This site on a GIY-YIG domain-containing protein poses a problem of mixed chemistry. Phenylalanine rings lie among acidic and basic side chains, so a binder has to cover nonpolar surface while leaving the nearby polar groups with either water or a new partner. The binder here is a nanobody (VHH). All structures and effects on binding described below come from computation, and none has been measured.

Target sequence: MRNTNSSLKWLHKKTNIFLDERIEDTNHPIRGIYGIFIKDENKKDKNERCVYVGRSKSIYGRMFESNKGHVAMMREKKHFIPELNEASDDENIKVFIKILEEVRLEFDNYYKDMQRLASAEIYYINKYQSINQCLNQVPEGTNTTKEDWESMKYKNYNQ

Starting nanobody: QVQLQESGGGLVQAGGSLRLSCAASGSTIIAYKMGWYRQAPGKEREFVAAINKYGFTSYRDSVKGRFTISRDNAKNTVYLQMNSLKPEDTAVYYCAAIRFLSGDFYEYWGQGTQVTVSS

Modelled complex:
Amino acid sequence: MRNTNSSLKWLHKKTNIFLDERIEDTNHPIRGIYGIFIKDENKKDKNERCVYVGRSKSIYGRMFESNKGHVAMMREKKHFIPELNEASDDENIKVFIKILEEVRLEFDNYYKDMQRLASAEIYYINKYQSINQCLNQVPEGTNTTKEDWESMKYKNYNQ
Amino acid sequence: QVQLQESGGGLVQAGGSLRLSCAASGSTIIAYKMGWYRQAPGKEREFVAAINKYGFTSYRDSVKGRFTISRDNAKNTVYLQMNSLKPEDTAVYYCAAIRFLSGDFYEYWGQGTQVTVSS
Repeated sequence: MRNTNSSLKWLHKKTNIFLDERIEDTNHPIRGIYGIFIKDENKKDKNERCVYVGRSKSIYGRMFESNKGHVAMMREKKHFIPELNEASDDENIKVFIKILEEVRLEFDNYYKDMQRLASAEIYYINKYQSINQCLNQVPEGTNTTKEDWESMKYKNYNQ
Repeated sequence: QVQLQESGGGLVQAGGSLRLSCAASGSTIIAYKMGWYRQAPGKEREFVAAINKYGFTSYRDSVKGRFTISRDNAKNTVYLQMNSLKPEDTAVYYCAAIRFLSGDFYEYWGQGTQVTVSS
């Protein structure tokens, strides 16, 4: 085995769980917003839907962290989203783990960049909730919107 | 951009065998998960078998031990060997190619080939 991460190896054996290939590249770590999507062929409504939106300073780490990573929880059937536990054994349930947005560091202030990350997460939670998805998530965080942060960036406040 | 053409279907007696082929064109299938699905009249389409780009396979429980999916990347072709066929295997069989690349989900389907298993 070239990689000692057992959850990554487990994921590669699955024919129904798809990970954005950029997440696996530990030489180019991605900070940002990810989404977990399900397409369940067992249902009458077979459309893809978002079941979880998350933020991370390292999306690879959030997926493959021991015990608490999304993939580790799916492997152990201990994920807090029950449908993801069903997917590990049912090819009719396709799972897609997508990068929704890369949110690079833009300020020389740690707390501003953490708030930017939270604001971006809230944006995507609201986006998917507006189409009746991700309904069990509560969008919490800063009152500063993703758009407000982008406006500050254009005005060079972060330089 | 992937075009898929199934072949090898036909009429066979129960207990018999068939080998389905899925020839791909327009792009190589090396980076694709390949799968076989089937649909009987009046029923919803159902998963039969899949093989991912790493060569790992998955099967519907009712076909395990009887069906074998394989891929030949050099010939750009996927196969389904179907043994010990039963009347309940009667369906149109579809080949699918699936890839998740740079945030985009690509899914291509063939037109299907009929498999009929008589008693």

Numbering runs sequentially along each chain and follows no antibody scheme. Each variant makes one substitution in the incumbent, the best design up to that point, and is judged against it.

## Variant 1: p.Phe100Leu

Phe100 in the binder's CDR3 lies against target Phe18, Leu19, Asp20, Ile97 and Lys98. Replacing it with leucine is predicted to be beneficial, and this variant becomes the incumbent. Leu100 trades the Ile97 contact for Phe96, keeps the others, and forms a backbone-to-backbone hydrogen bond with target Glu21. The smaller side chain probably lets the loop settle where the two backbones can pair.

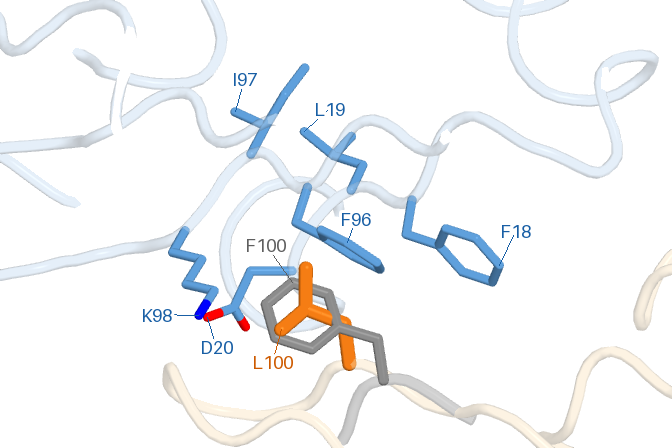
The site of p.Phe100Leu, with the old side chain gray, the new one orange, and target residues including Phe18, Phe96 and Ile97 blue. Throughout, dashed lines are the polar contacts of just the one model drawn; the text counts only contacts that most of the models share.

## Variant 2: p.Asn52Gln

In CDR2, Asn52 hydrogen-bonds to the target backbone at His12 and Lys14 and rests against Thr15. Glutamine offers the same amide one methylene further out. The result is a large predicted loss, so Asn52 stays. The variant cannot be placed reliably on the target, which leaves no contacts to interpret, but the longer side chain may overshoot its backbone partners.

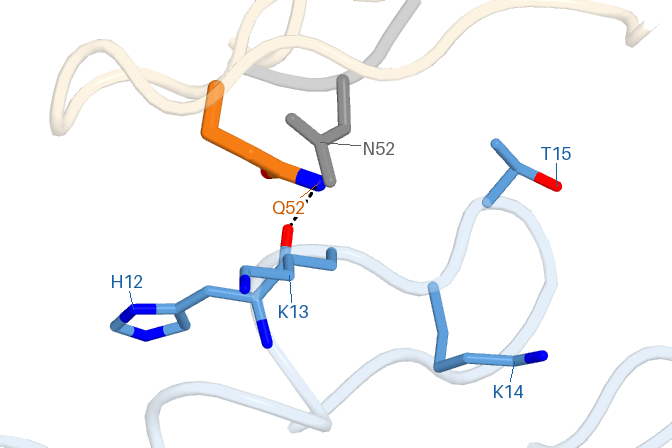
The p.Asn52Gln substitution beside target His12, Lys13, Lys14 and Thr15.

## Variant 3: p.Ser58Asp

Ser58 of CDR2 touches target Thr15 and hydrogen-bonds to both Thr15 and Glu91. Aspartate here is expected to hurt and is not kept. Asp58 contacts both residues but makes neither hydrogen bond. The likely cost is that a hydroxyl able to donate a hydrogen bond gives way to a negative charge next to the negative Glu91.

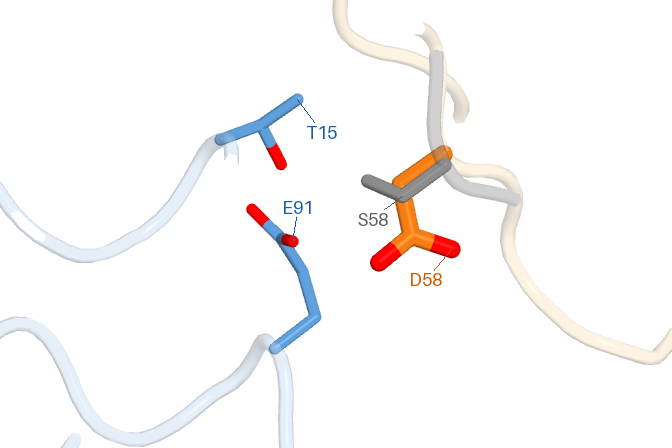
Target Thr15 and Glu91 around p.Ser58Asp.

## Variant 4: p.Tyr54Asp

Aspartate replaces CDR2 Tyr54, which both lies against target His12 and hydrogen-bonds to it. Predicted binding is reduced, and the incumbent stands. Asp54 only grazes His12. Elsewhere, binder Lys53 loses its salt bridge to target Glu21 and binder Phe56 its contact with His12, although binder Lys33 is no longer near the like charge of target Lys94. The tyrosine seems to cover His12 and steady its neighbors in a way the short acid cannot.

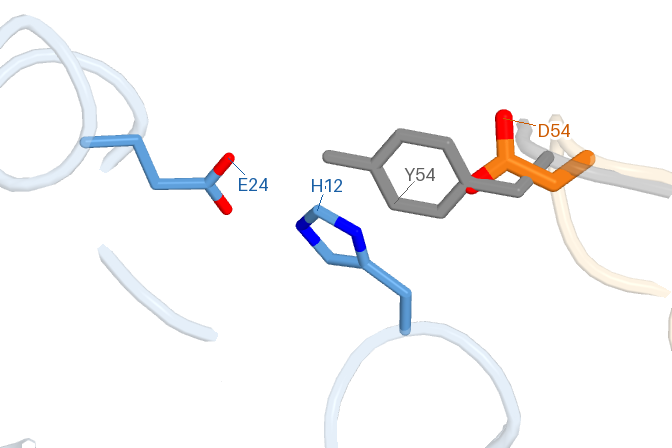
A close view of p.Tyr54Asp with target His12 and Glu24.

## Variant 5: p.Phe105Arg

Phe105 in CDR3 meets target Phe96, one aromatic residue against another. Arginine in its place is predicted to diminish binding sharply, and Phe105 is retained. No dependable bound arrangement emerges, so the explanation is tentative: a charged, flexible side chain is probably a poor cover for this nonpolar patch.

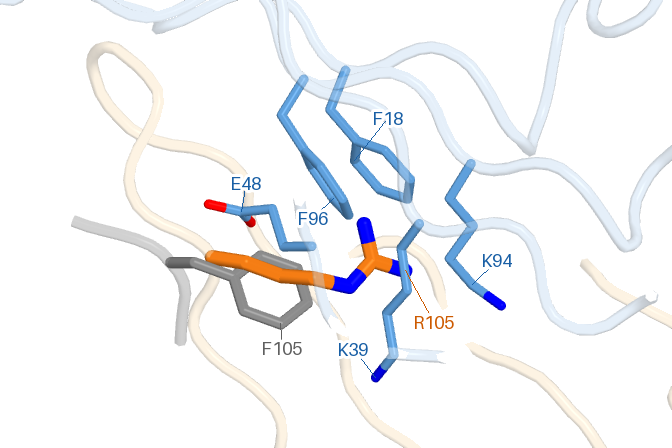
The p.Phe105Arg variant overlaid on the incumbent's pose, near target residues including Phe18, Lys94 and Phe96.

## Variant 6: p.Phe56Tyr

This substitution adds a hydroxyl to CDR2 Phe56, which in the incumbent leans on target His12 and Lys13. It brings a predicted gain and is carried forward with Leu100. Tyr56 touches the same two residues and shows no new hydrogen bond, so the contacts do not explain the gain. A more polar ring tip may simply suit these polar surroundings.

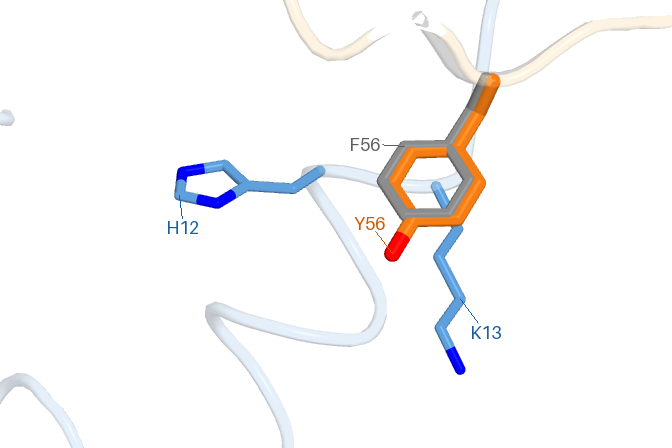
The p.Phe56Tyr substitution next to target His12 and Lys13.

## Variant 7: p.Leu100Tyr

Binder Leu100 contacts target Phe18, Leu19, Asp20, Phe96 and Lys98, and its backbone pairs with that of Glu21. Tyrosine at this CDR3 position is predicted to be strongly deleterious, and leucine remains. Tyr100 lacks the Phe96 contact and the backbone hydrogen bond, as Phe100 does in the starting design, and binder Arg99 stops packing against Glu21. The shared pattern suggests that an aromatic ring is too bulky for the loop to seat well.

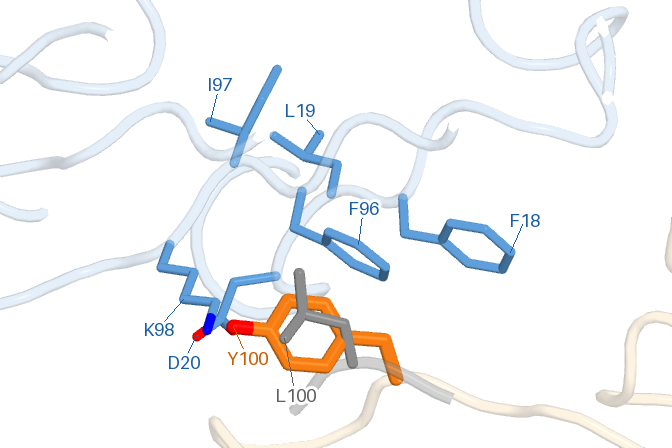
The site of p.Leu100Tyr among target Phe18, Leu19, Asp20, Phe96, Ile97 and Lys98.

## Variant 8: p.Leu100Ile

The same Leu100, spanning the target strands that carry Phe18 and Phe96, changes to its isomer isoleucine. This is expected to hurt, so the incumbent holds. Ile100 keeps Phe96 and the backbone bond to Glu21 but no longer reaches Leu19, and binder Lys33 loses its hydrogen bond to the backbone of target Thr15. Shape evidently matters as well as size, and branching next to the backbone seems to fit less well.

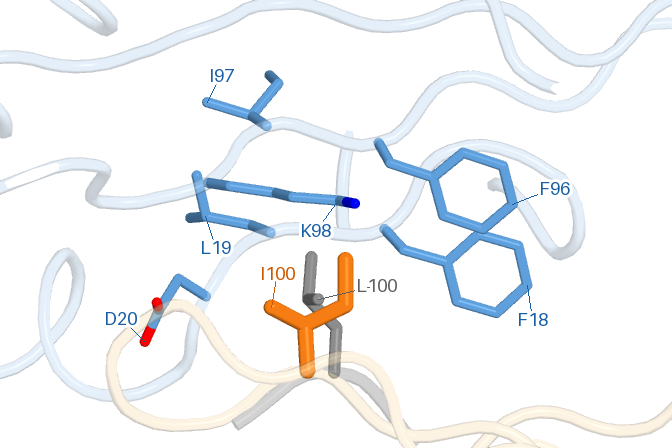
Target residues including Phe18, Leu19 and Phe96 around p.Leu100Ile.

## Variant 9: p.Tyr54Thr

In the current incumbent, CDR2 Tyr54 covers target His12 and hydrogen-bonds to His12 and Glu24. Threonine keeps a hydroxyl on a much shorter side chain. Predicted binding is greatly reduced, and Tyr54 stays. Thr54 makes only a hydrogen bond to the His12 backbone. Binder Tyr56 leaves His12, while target Glu91 loses its salt bridge with binder Lys33 and its hydrogen bond with binder Ser58, which now merely touches it. As with aspartate, removing the ring appears to unsettle contacts well beyond this position.

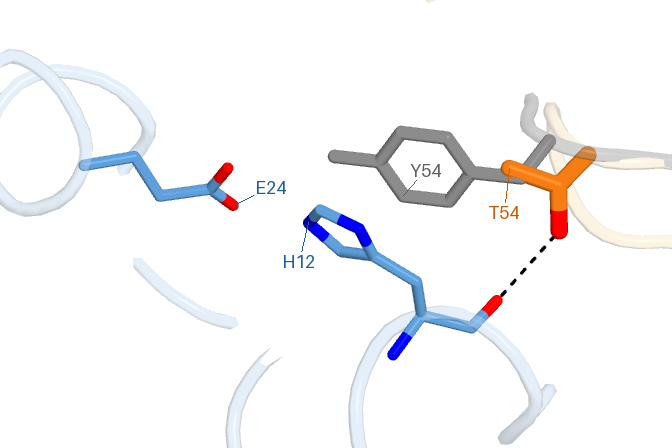
The p.Tyr54Thr substitution with target His12 and Glu24.

## Variant 10: p.Ile98His

Ile98, near the start of CDR3, sits against target Phe18 and Lys94. Histidine there is predicted to boost binding, and it joins Tyr56 and Leu100 in the incumbent. His98 contacts only Phe18, which binder Phe105 now reaches too, while binder Asn52 gives up its hydrogen bond to the backbone of target Lys14. A better grouping of rings around Phe18 may outweigh the lost contacts.

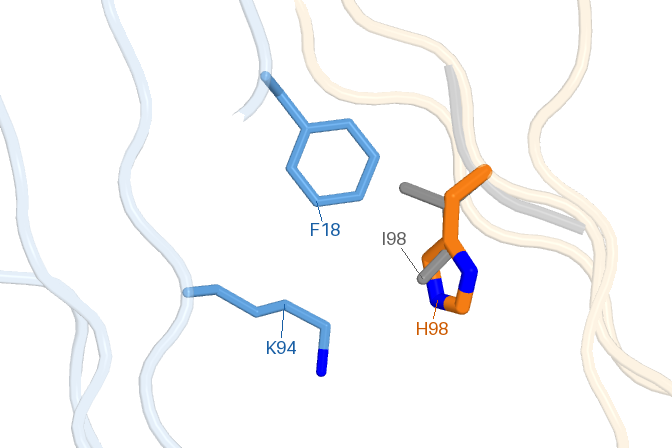
A close view of p.Ile98His with target Phe18 and Lys94.

## Variant 11: p.Ala31Lys

Ala31 in CDR1 only brushes target Glu21, and lysine introduces a positive charge near that acid. The substitution is predicted to be neutral and is not adopted. Lys31 is just as loosely engaged and forms no salt bridge, though binder His98 picks up a contact with target Lys94. The lysine probably stays in water, where its charge contributes little.

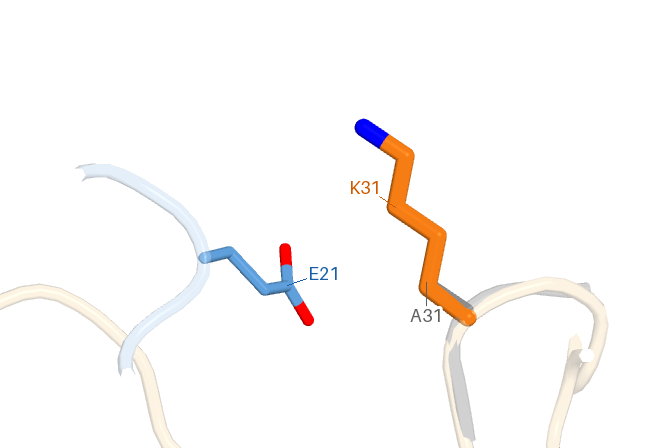
The p.Ala31Lys substitution and target Glu21.

## Variant 12: p.Tyr56Asp

Aspartate replaces CDR2 Tyr56, which lies across target His12 and Lys13. A predicted loss follows, and tyrosine is kept. Asp56 still touches Lys13, without a salt bridge, and loses His12. Both phenylalanine and tyrosine can span the pair, which suggests that a broad ring is worth more here than a charge opposite to the lysine's.

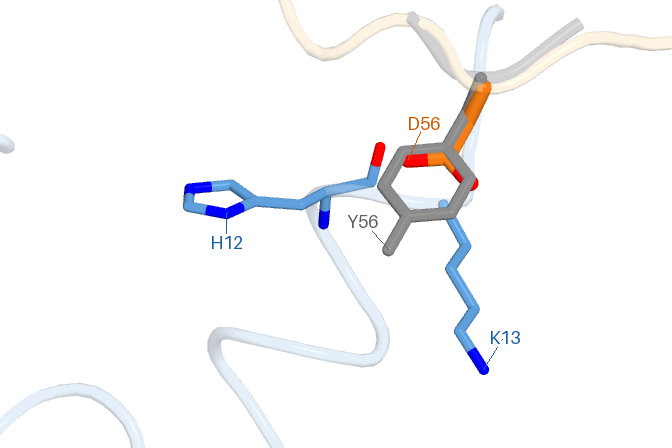
Target His12 and Lys13 beside p.Tyr56Asp.

## Variant 13: p.Phe105Gly

CDR3 Phe105 now contacts both Phe18 and Phe96 of the target, and glycine removes its side chain altogether. This is predicted to be deleterious, leaving the incumbent in place. Gly105 has no lasting contact with the target. Binder Lys33 also loses its bonds to the Thr15 backbone and Glu91, and framework Phe47 parts from target Glu91. Together with the arginine variant, this suggests that the ring anchors CDR3 and helps hold the rest of the interface in register.

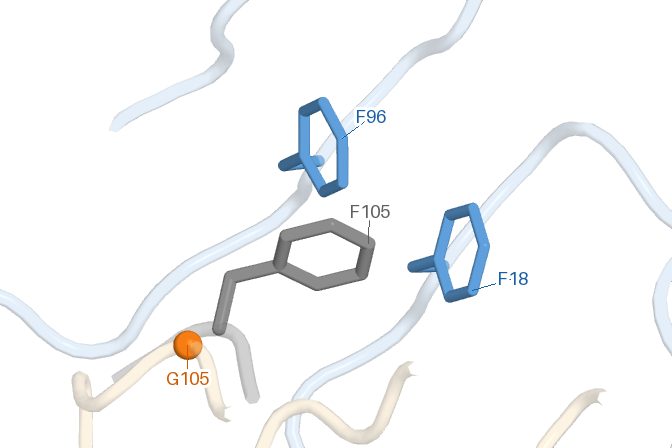
The site of p.Phe105Gly with target Phe18 and Phe96.

## Variant 14: p.Gly103Ala

Gly103 in CDR3 hydrogen-bonds through its backbone to target Asp20. With alanine there, predicted binding is essentially unchanged, and glycine stays. The Ala103 backbone bonds to target Lys98 instead, and binder Phe105 gains a contact with target Lys94. Meanwhile target Glu21 loses its packing with binder Arg99 and Leu101 and its backbone bond with Leu100. The loop seems to find another arrangement of similar worth.

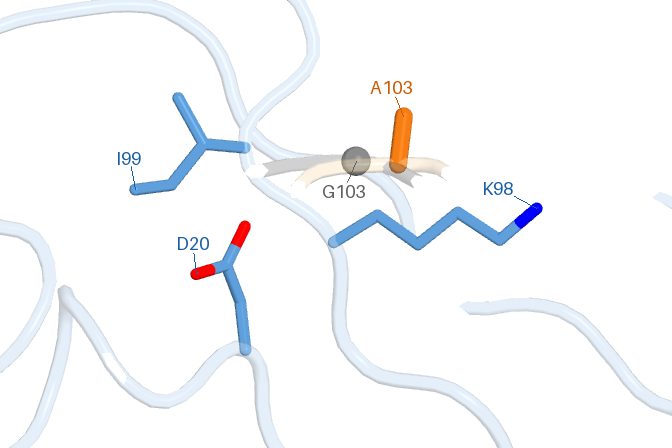
The p.Gly103Ala substitution near target Asp20, Lys98 and Ile99.

## Variant 15: p.Asn52Trp

CDR2 Asn52, which at this stage bonds to the backbone of target His12 and touches Thr15, becomes tryptophan. The change is expected to hurt badly and is dropped. Trp52 lies against His12 and still bonds to its backbone, but the nanobody shifts on the target. Binder Lys33 loses Phe18, the Glu91 salt bridge and the Thr15 backbone bond, turning to the Lys14 backbone. Binder Phe47 meets Thr15, and binder Ser58 bonds to the Lys13 backbone. Like glutamine, tryptophan is probably too large for the space.

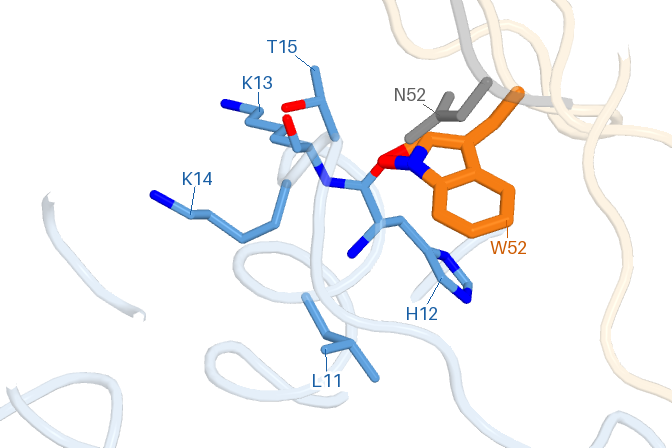
Target residues Leu11 through Thr15 around p.Asn52Trp.

## Variant 16: p.Lys53Arg

Lys53 in CDR2 forms a salt bridge with target Glu21. Exchanging it for arginine gives no appreciable predicted gain or loss, so lysine is retained. Arg53 makes the same salt bridge, which suggests that either long, positive side chain can serve.

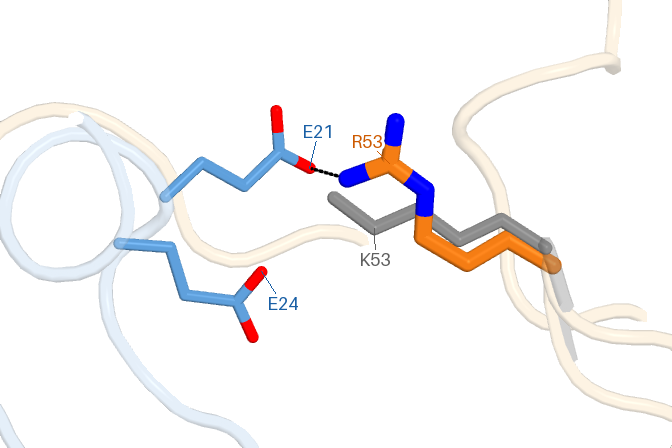
A close view of p.Lys53Arg with target Glu21 and Glu24.

## The resulting design

The best design overall is variant 10, which carries p.Phe56Tyr, p.Ile98His and p.Phe100Leu. Its predicted binding is greatly improved over the start, and its interface is modelled with confidence.

Final nanobody: QVQLQESGGGLVQAGGSLRLSCAASGSTIIAYKMGWYRQAPGKEREFVAAINKYGYTSYRDSVKGRFTISRDNAKNTVYLQMNSLKPEDTAVYYCAAHRLLSGDFYEYWGQGTQVTVSS

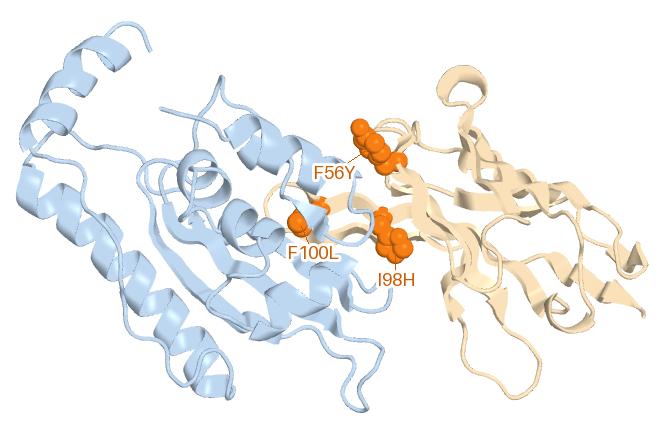
The whole final complex, with the target pale blue, the binder pale orange, and side chains that differ from the start as orange spheres.

## What this target wants from a binder

Over target Phe18 and Phe96, the predictions favor a closely fitted CDR3. Binder position 100 does best with leucine, ahead of isoleucine and both aromatic residues tried. Position 105 favors phenylalanine over arginine or glycine, and position 98 favors histidine over isoleucine.

Along target His12 to Thr15, they favor a CDR2 that combines rings with compact polar side chains: tyrosine at 54 and 56 to cover His12, asparagine at 52 to meet the backbone, and serine at 58 to link Thr15 and Glu91. Binder Lys33 also bridges Thr15 and Glu91. It is never substituted, but several predicted losses coincide with disruption of its bonds. Positions 31, 53 and 103 each tolerate the one alternative tried, without predicted benefit.

The predictions argue against enlarging binder position 52, placing a ring at 100, removing the rings at 54, 56 or 105, and setting an acid at 58 beside target Glu91. Although the site is rich in charge, no added charge is predicted to help, and the favored substitutions appear to work mainly through fit.